The target was diadenosine hexaphosphate hydrolase from Pseudovibrio, and the binder was an antibody Fv. The site combined exposed loops, carrying both hydrophobic and charged side chains, with a largely acidic patch on a helix.

Target sequence: MTLGVRVAAFDSENRVLLVRHQYLTGWYLPGGGVDAGETLAEAARRELYEETGYGCNLDLVLLSMYFNRMGTGRDHVGLFKAVLTGQDADWRRPVMEIAELQLFAMDALPEGLSPATQRRLHEIADNRAPQPYW

Starting design: VH: EVQLVQSGAEVKKPGSSVKVSCKASGGSSRKIFISWVRQAPGQGLEWMGVIVPRHGITNYAQKFQGRVTITADESTSTAYMELSSLRSEDTAVYYCARGPFKTGELDYWGQGTLVTVSS VL: NFMLTQPHSVSESPGKTVTISCTRSSGSISSGFVQWYQQRPGSAPTTVIYENNKRPSGVPDRFSGSIDSSSNSASLTISGLKTEDEADYYCQSPVGSSFAVVFGGGTKLTVL

All structures and binding effects described here were predicted by computation, and none was measured. Binder residues carry H: for the heavy chain or L: for the light chain, while target residues have no prefix. Numbering runs sequentially along each chain.

In the starting model, CDR-H3 hydrogen-bonded to the backbone of Val95 and Met96, and side chains from both antibody chains surrounded Met96. H:His55 lay against Tyr23, L:Phe33 against Arg92 and Val95, and H:Arg30 and H:Lys31 formed salt bridges with the target's acidic residues.

## Variant 1: CDR-L1

The L:Gly32Ile/L:Phe33Tyr variant was predicted to perform better against the target than the starting design, and it became the incumbent, the best design so far. Tyrosine kept the phenylalanine's packing against Arg92 and Val95 while adding a hydroxyl, which may have suited that partly polar surface. Neither residue at L:32 made a lasting contact. The mutations' contributions could not be separated.

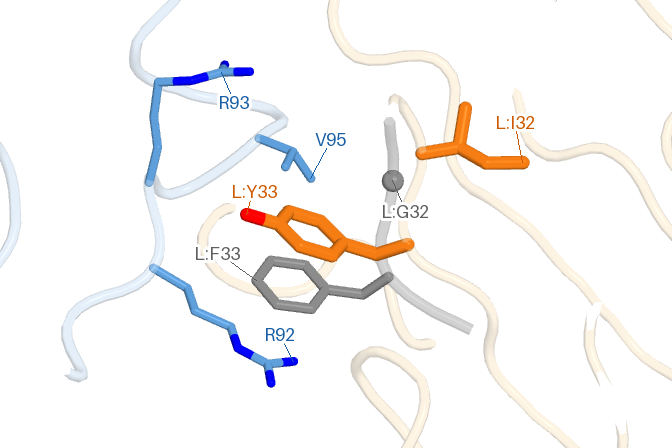
L:Phe33Tyr/L:Gly32Ile with Arg92, Arg93 and Val95, showing old side chains in gray, new ones in orange and target residues in blue. Only one of the repeated predictions is pictured each time, with dashes for its possible hydrogen bonds; the text goes by what most predictions agree on, which may be fewer bonds.

## Variant 2: CDR-H1 and CDR-L2

If tested, H:Arg30Tyr/L:Asn53Asp was expected to come out level with the incumbent, so it was not kept. At H:30, the salt bridge to Asp35 gave way to packing against the target's Gly32 and Gly33 and a hydrogen bond to the Gly33 backbone. L:Asp53 paired with Arg92, where asparagine had made no stable contact. The gains may have offset the loss.

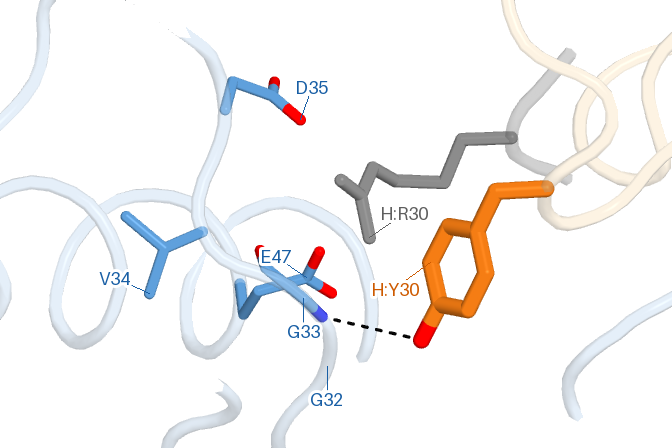
H:Arg30Tyr with the target's Gly32, Gly33, Val34, Asp35 and Glu47.

## Variant 3: CDR-H1 and CDR-H3

Swapping in H:Arg30Gly/H:Phe101Ile left predicted binding about as good, and the incumbent stayed. Glycine gave up the Asp35 salt bridge. Isoleucine still met Met96 and Glu97 but lost Tyr23 and the backbone bond to Met96. The Fv also shifted: H:Lys31 left Glu47 and Glu51, while H:Lys102 paired with Glu50 and L:Ser30 bonded to Arg92, perhaps in compensation.

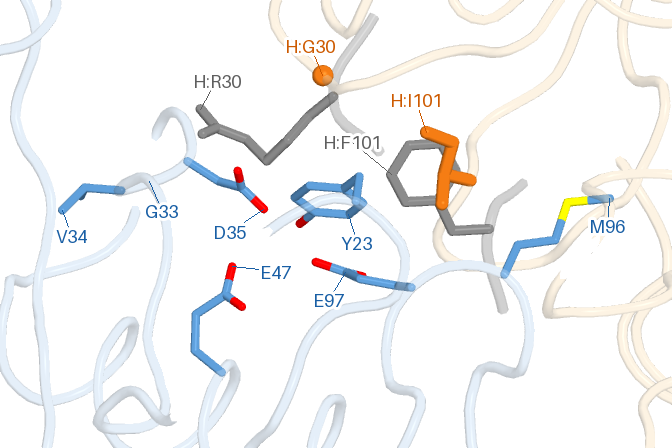
H:Phe101Ile/H:Arg30Gly with target residues including Tyr23, Asp35, Met96 and Glu97.

## Variant 4: CDR-L3

For predicted binding, L:Gly96Asn was detrimental, and it was set aside. The glycine had only grazed Gln22, Val95 and Met96. With asparagine the complex could not be modelled reliably, so no contacts were available to explain the decline.

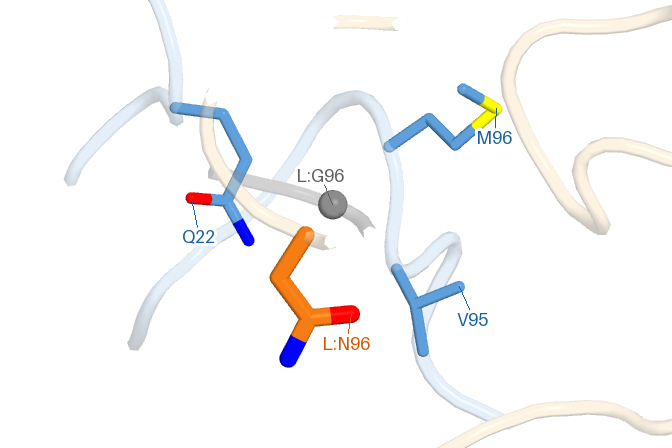
L:Gly96Asn with the target's Gln22, Val95 and Met96.

## Variant 5: CDR-H1

The H:Phe33Glu variant performed on par with the incumbent in the predictions and was not adopted. It removed a ring from Met96 and put a negative charge near Glu97, both normally unfavorable. The binder repositioned, however, and H:Arg54 and H:His55 engaged Glu97 while H:Pro100 met Met96. These contacts plausibly covered the cost, including the salt bridges H:Lys31 lost with Glu47 and Glu51.

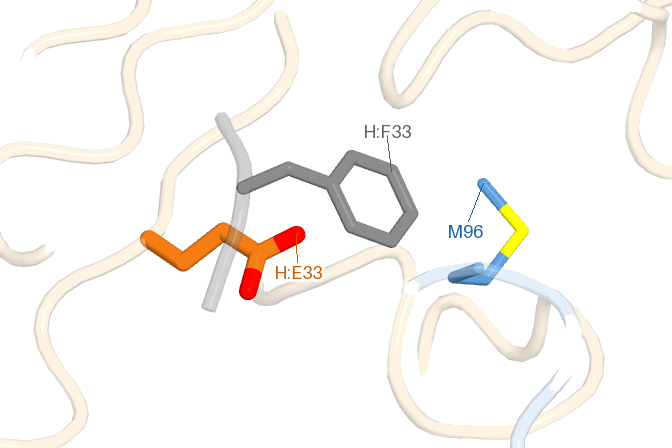
H:Phe33Glu with the target's Met96.

## Variant 6: CDR-H3

H:Phe101Leu was expected to come out ahead in a test, and it became the incumbent. Leucine retained the backbone bond and packing with Met96 but lacked the ring's contacts with Tyr23 and Glu97, although Glu97 packing reappeared in later models. H:Lys31 lost its bridge to Glu51. No new contact explained the gain, though leucine may simply have fitted better beside Met96.

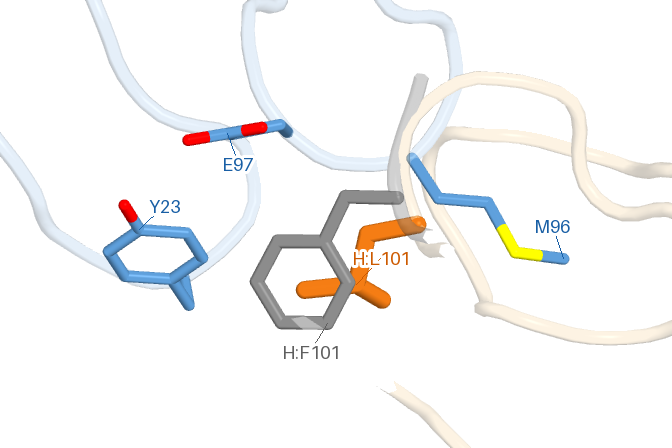
H:Phe101Leu with the target's Tyr23, Met96 and Glu97.

## Variant 7: CDR-H3 and CDR-L1

Introducing H:Lys102Arg/L:Ile32Thr made a stronger predicted binder, and both mutations were carried forward. Arginine, like lysine, rested on Pro94 and bonded backbone to backbone with Val95. Threonine brushed Val95, whereas isoleucine had made no consistent contact. These small differences did not reveal which mutation mattered.

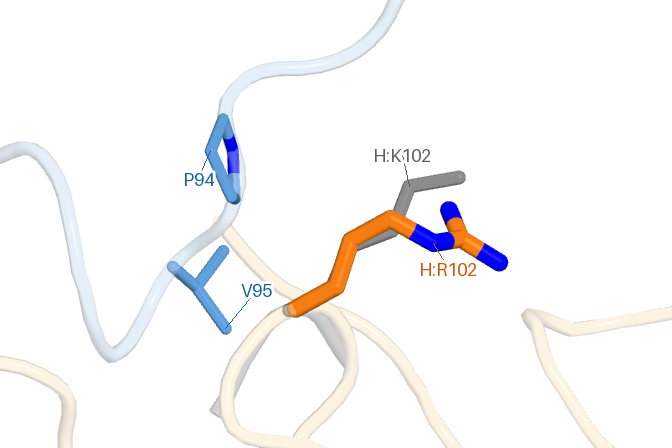
H:Lys102Arg with the target's Pro94 and Val95.

## Variant 8: CDR-H3 and CDR-L3

As far as computed binding went, H:Leu101Phe/L:Pro94Phe was severely detrimental and was rejected. In the incumbent, H:Leu101 lay against Met96 and Glu97, and L:Pro94 against Val95 and Met96. The variant yielded no trustworthy binding geometry, so crowding of Met96 by the added rings remained a conjecture.

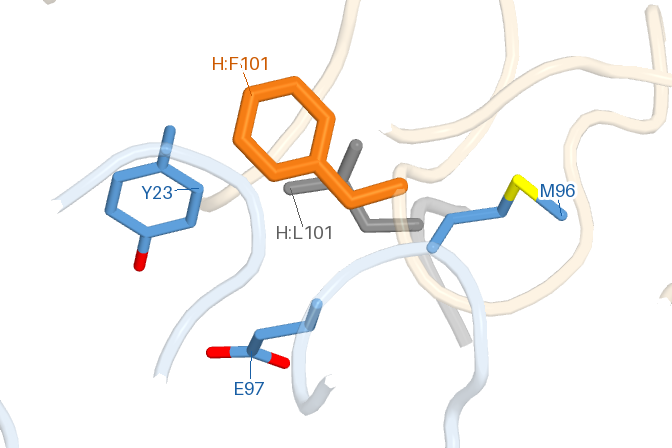
H:Leu101Phe with the target's Tyr23, Met96 and Glu97.

## Variant 9: CDR-H3 and CDR-L3

Against the target, H:Leu101Met/L:Gly96Ile was predicted to perform far worse than the incumbent. Methionine only skimmed Met96 and Glu97 and lost leucine's backbone bond, while isoleucine pressed against Gln22 and Met96. H:Phe33 left Met96 and H:Lys31 left Glu97. New hydrogen bonds to Met96 and Arg92 apparently could not make up for the disturbed packing.

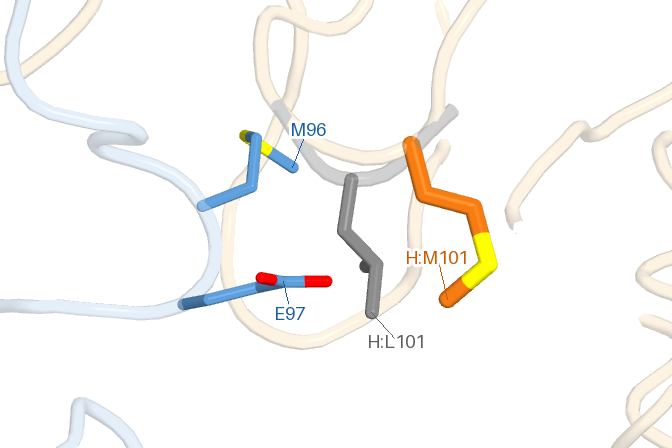
H:Leu101Met with the target's Met96 and Glu97.

## Variant 10: CDR-H3, CDR-L1 and CDR-L3

If tested, H:Arg102Ser/L:Thr32Asn/L:Gly96Thr was expected to fall far behind the incumbent. Serine preserved the Pro94 and Val95 contacts, but L:32 lost its light touch on Val95. L:Thr96 settled against Val95 and Met96, and H:Leu101 came away from Glu97. A branched side chain at L:96 may have disturbed the fit, but no mutation was isolated.

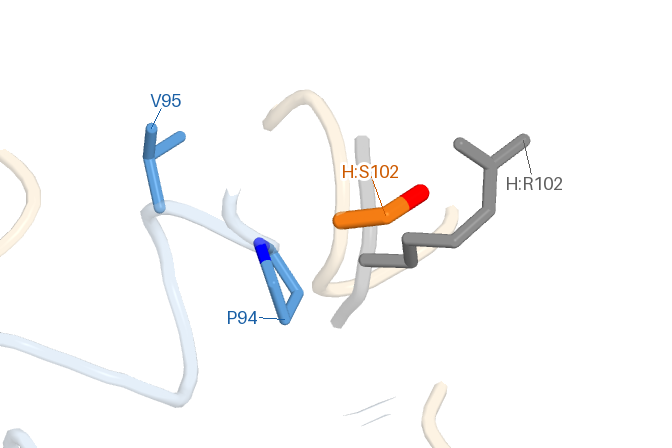
H:Arg102Ser with the target's Pro94 and Val95.

## Variant 11: CDR-H3

Swapping in H:Arg102Val left a much weaker predicted binder, and arginine stayed. Valine kept the Pro94 packing and Val95 backbone bond. Elsewhere, H:Arg54 paired with Asp35 and L:Phe99 lost Gln22. These changes did little to explain so large a drop, though valine's branching next to the backbone may have strained CDR-H3.

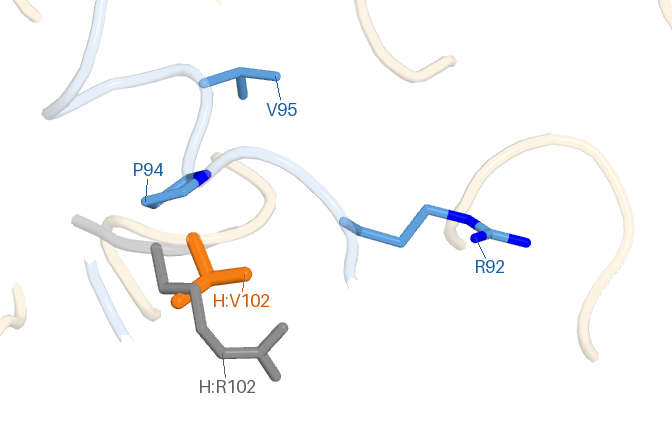
H:Arg102Val with the target's Arg92, Pro94 and Val95.

## Variant 12: CDR-H3 and CDR-L3

For modelled binding, H:Pro100Leu/H:Thr103Ser/L:Gly96Asn was beneficial, and this variant became the incumbent. Asparagine packed against Val95, which glycine had only grazed, while H:Leu100 and H:Ser103 each gained a faint contact with Met96. H:Arg102, L:Glu51 and L:Asn53 formed hydrogen bonds with Arg92, although H:Ile57 left Tyr23 and L:Phe99 left Gln22.

The same asparagine had lowered predicted binding in variant 4. Removing the proline may have let CDR-H3 accommodate it, but the mutations adopted in between could also have been responsible.

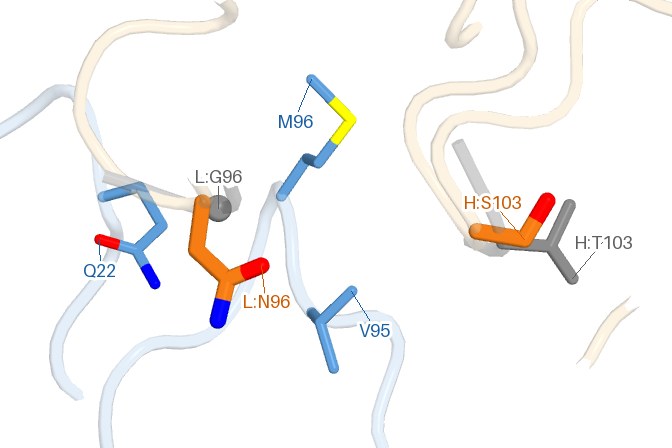
L:Gly96Asn/H:Thr103Ser with the target's Gln22, Val95 and Met96.

## Variant 13: CDR-H1 and CDR-L3

The H:Lys31Gly/L:Asn96Arg variant was computed to perform far worse than the incumbent. Glycine removed lysine's salt bridges with Glu47 and Glu50 and its packing against Glu97, along with an unfavorable approach to Arg46. L:Arg96 kept the Val95 packing and bonded to the Val95 and Ala99 backbones, but brought positive charge near Arg93. Lost attraction and new repulsion could both have contributed.

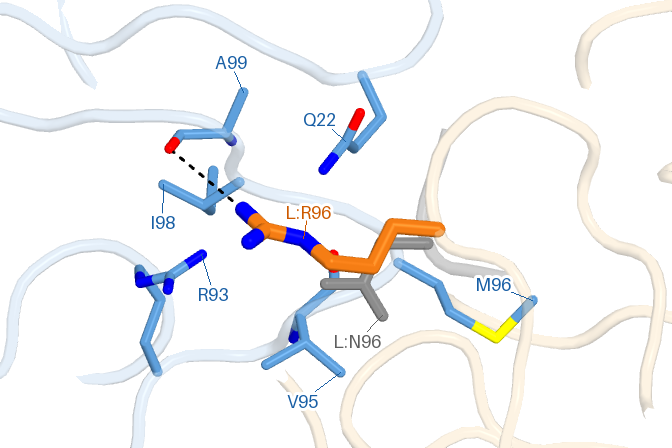
L:Asn96Arg with target residues including Arg93, Val95, Met96 and Ala99.

## Variant 14: CDR-H3

H:Arg102Ser alone was expected to finish level with the incumbent, which was retained. Serine lost the hydrogen bond to the Arg92 backbone but kept the Pro94 packing and Val95 backbone bond. In this background, the position seemed to need neither length nor charge. That cast suspicion on the light-chain mutations of variant 10, although its parent differed.

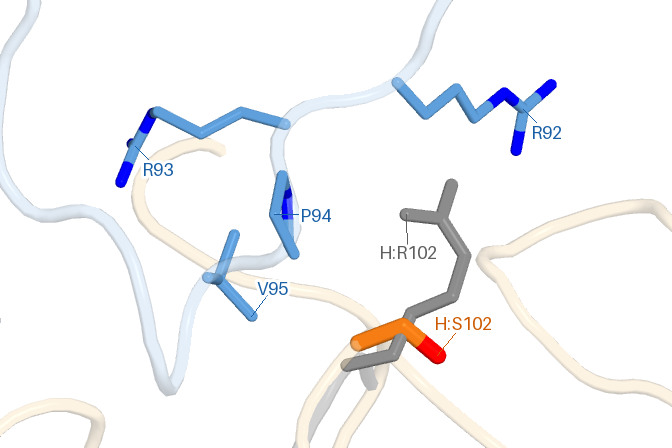
H:Arg102Ser with the target's Arg92, Arg93, Pro94 and Val95.

## Variant 15: adjacent CDR-H3 positions

Introducing H:Leu101Phe/H:Arg102Val left predicted binding far weaker, and neither was kept. The backbone bonds to Val95 and Met96 survived, but phenylalanine no longer packed against Met96, and Arg92 lost its hydrogen bonds with H:102, L:Glu51 and L:Asn53. Contacts regained at Glu51 and Tyr23 appeared insufficient. The result agreed with the earlier single mutations at both positions.

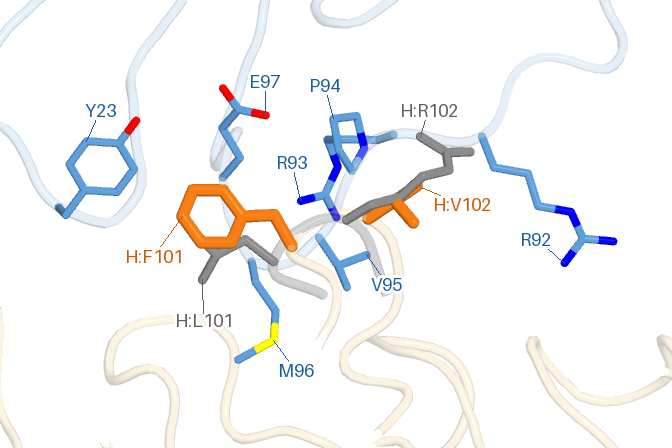
H:Leu101Phe/H:Arg102Val with the target's Tyr23 and Arg92 through Glu97.

## Variant 16: CDR-L3

In terms of predicted binding, L:Pro94Ala/L:Asn96Ser/L:Ser97Lys was detrimental and was dropped. Alanine still met Met96, packing at L:96 moved from Val95 to Met96, and L:97 remained only loosely in touch with Gln22. H:Leu101 lost Glu97, while H:Lys31 regained Glu51 and moved away from Arg46. Poorer packing along the target loop was a possible cause, without a clear culprit.

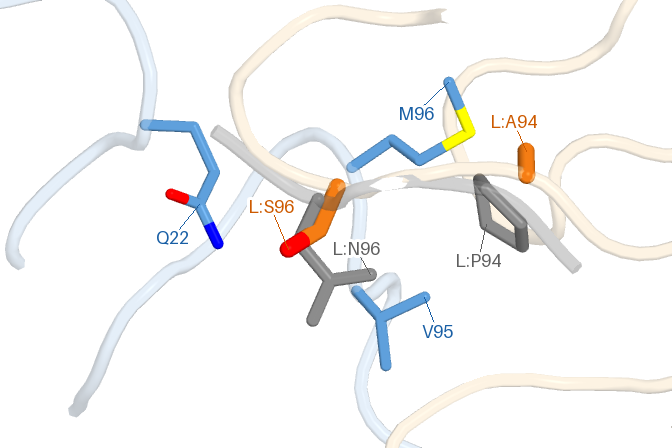
L:Asn96Ser/L:Pro94Ala with the target's Gln22, Val95 and Met96.

## Variant 17: CDR-H2 and CDR-H3

Against the target, H:His55Leu/H:Gly104Tyr was predicted to perform far worse than the incumbent. Histidine had rested against Tyr23, and glycine had lightly touched Met96. No dependable arrangement emerged for the variant, so lost ring packing and excess bulk in CDR-H3 were only candidate explanations.

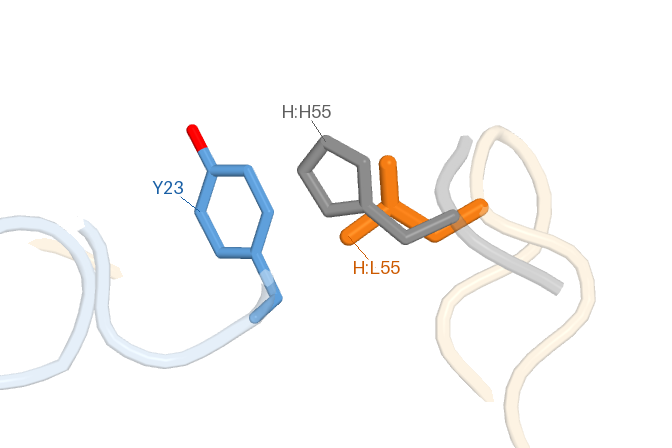
H:His55Leu with the target's Tyr23, the variant overlaid on the incumbent's pose.

## The best design

Variant 12 was the best overall, with far better predicted binding than the start and a confidently modelled interface. It differed from the start by H:Pro100Leu/H:Phe101Leu/H:Lys102Arg/H:Thr103Ser and L:Gly32Thr/L:Phe33Tyr/L:Gly96Asn.

Final design: VH: EVQLVQSGAEVKKPGSSVKVSCKASGGSSRKIFISWVRQAPGQGLEWMGVIVPRHGITNYAQKFQGRVTITADESTSTAYMELSSLRSEDTAVYYCARGLLRSGELDYWGQGTLVTVSS VL: NFMLTQPHSVSESPGKTVTISCTRSSGSISSTYVQWYQQRPGSAPTTVIYENNKRPSGVPDRFSGSIDSSSNSASLTISGLKTEDEADYYCQSPVNSSFAVVFGGGTKLTVL

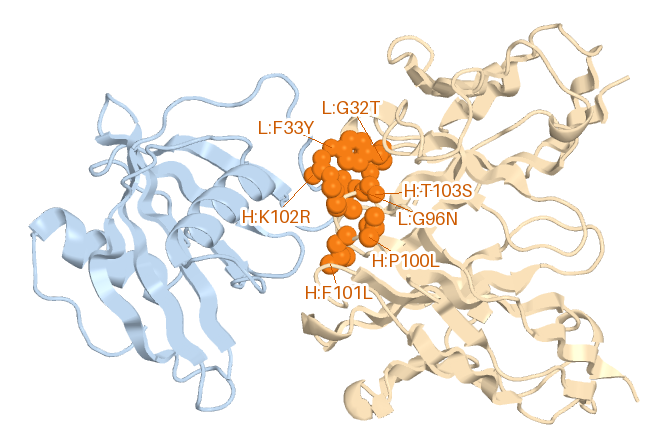
The whole final complex, with the target pale blue, the binder pale orange and side chains that differ from the start as orange spheres.

## What the target wanted

The predictions favored a close fit along the loop from Arg92 to Glu97, with H:101 and H:102 bonding to the backbone of Met96 and Val95. Leucine was preferred to phenylalanine at H:101. Arginine suited H:102, serine matched it in the final background, and valine was strongly disfavored.

Met96 sat among the hydrophobic H:Phe33, H:Leu101, L:Pro94 and L:Phe99, although a shifted pose tolerated glutamate at H:33. L:Tyr33 supplied a ring against Arg92 and Val95 and a hydrogen bond to the Arg93 backbone, while L:Glu51 and L:Asn53 gave Arg92 polar partners. H:His55 and L:Phe99 offered rings to Tyr23. A positive side chain at H:31 complemented Glu47 and Glu50, though its value was never isolated, whereas H:Arg30 was replaceable in the pairs tried.

The predictions argued against combinations that put large rings at L:94 or H:104, or isoleucine, threonine or arginine at L:96. Asparagine at L:96 was favored only alongside CDR-H3 changes, suggesting that CDR-H3 and CDR-L3 were best designed together around Val95 and Met96.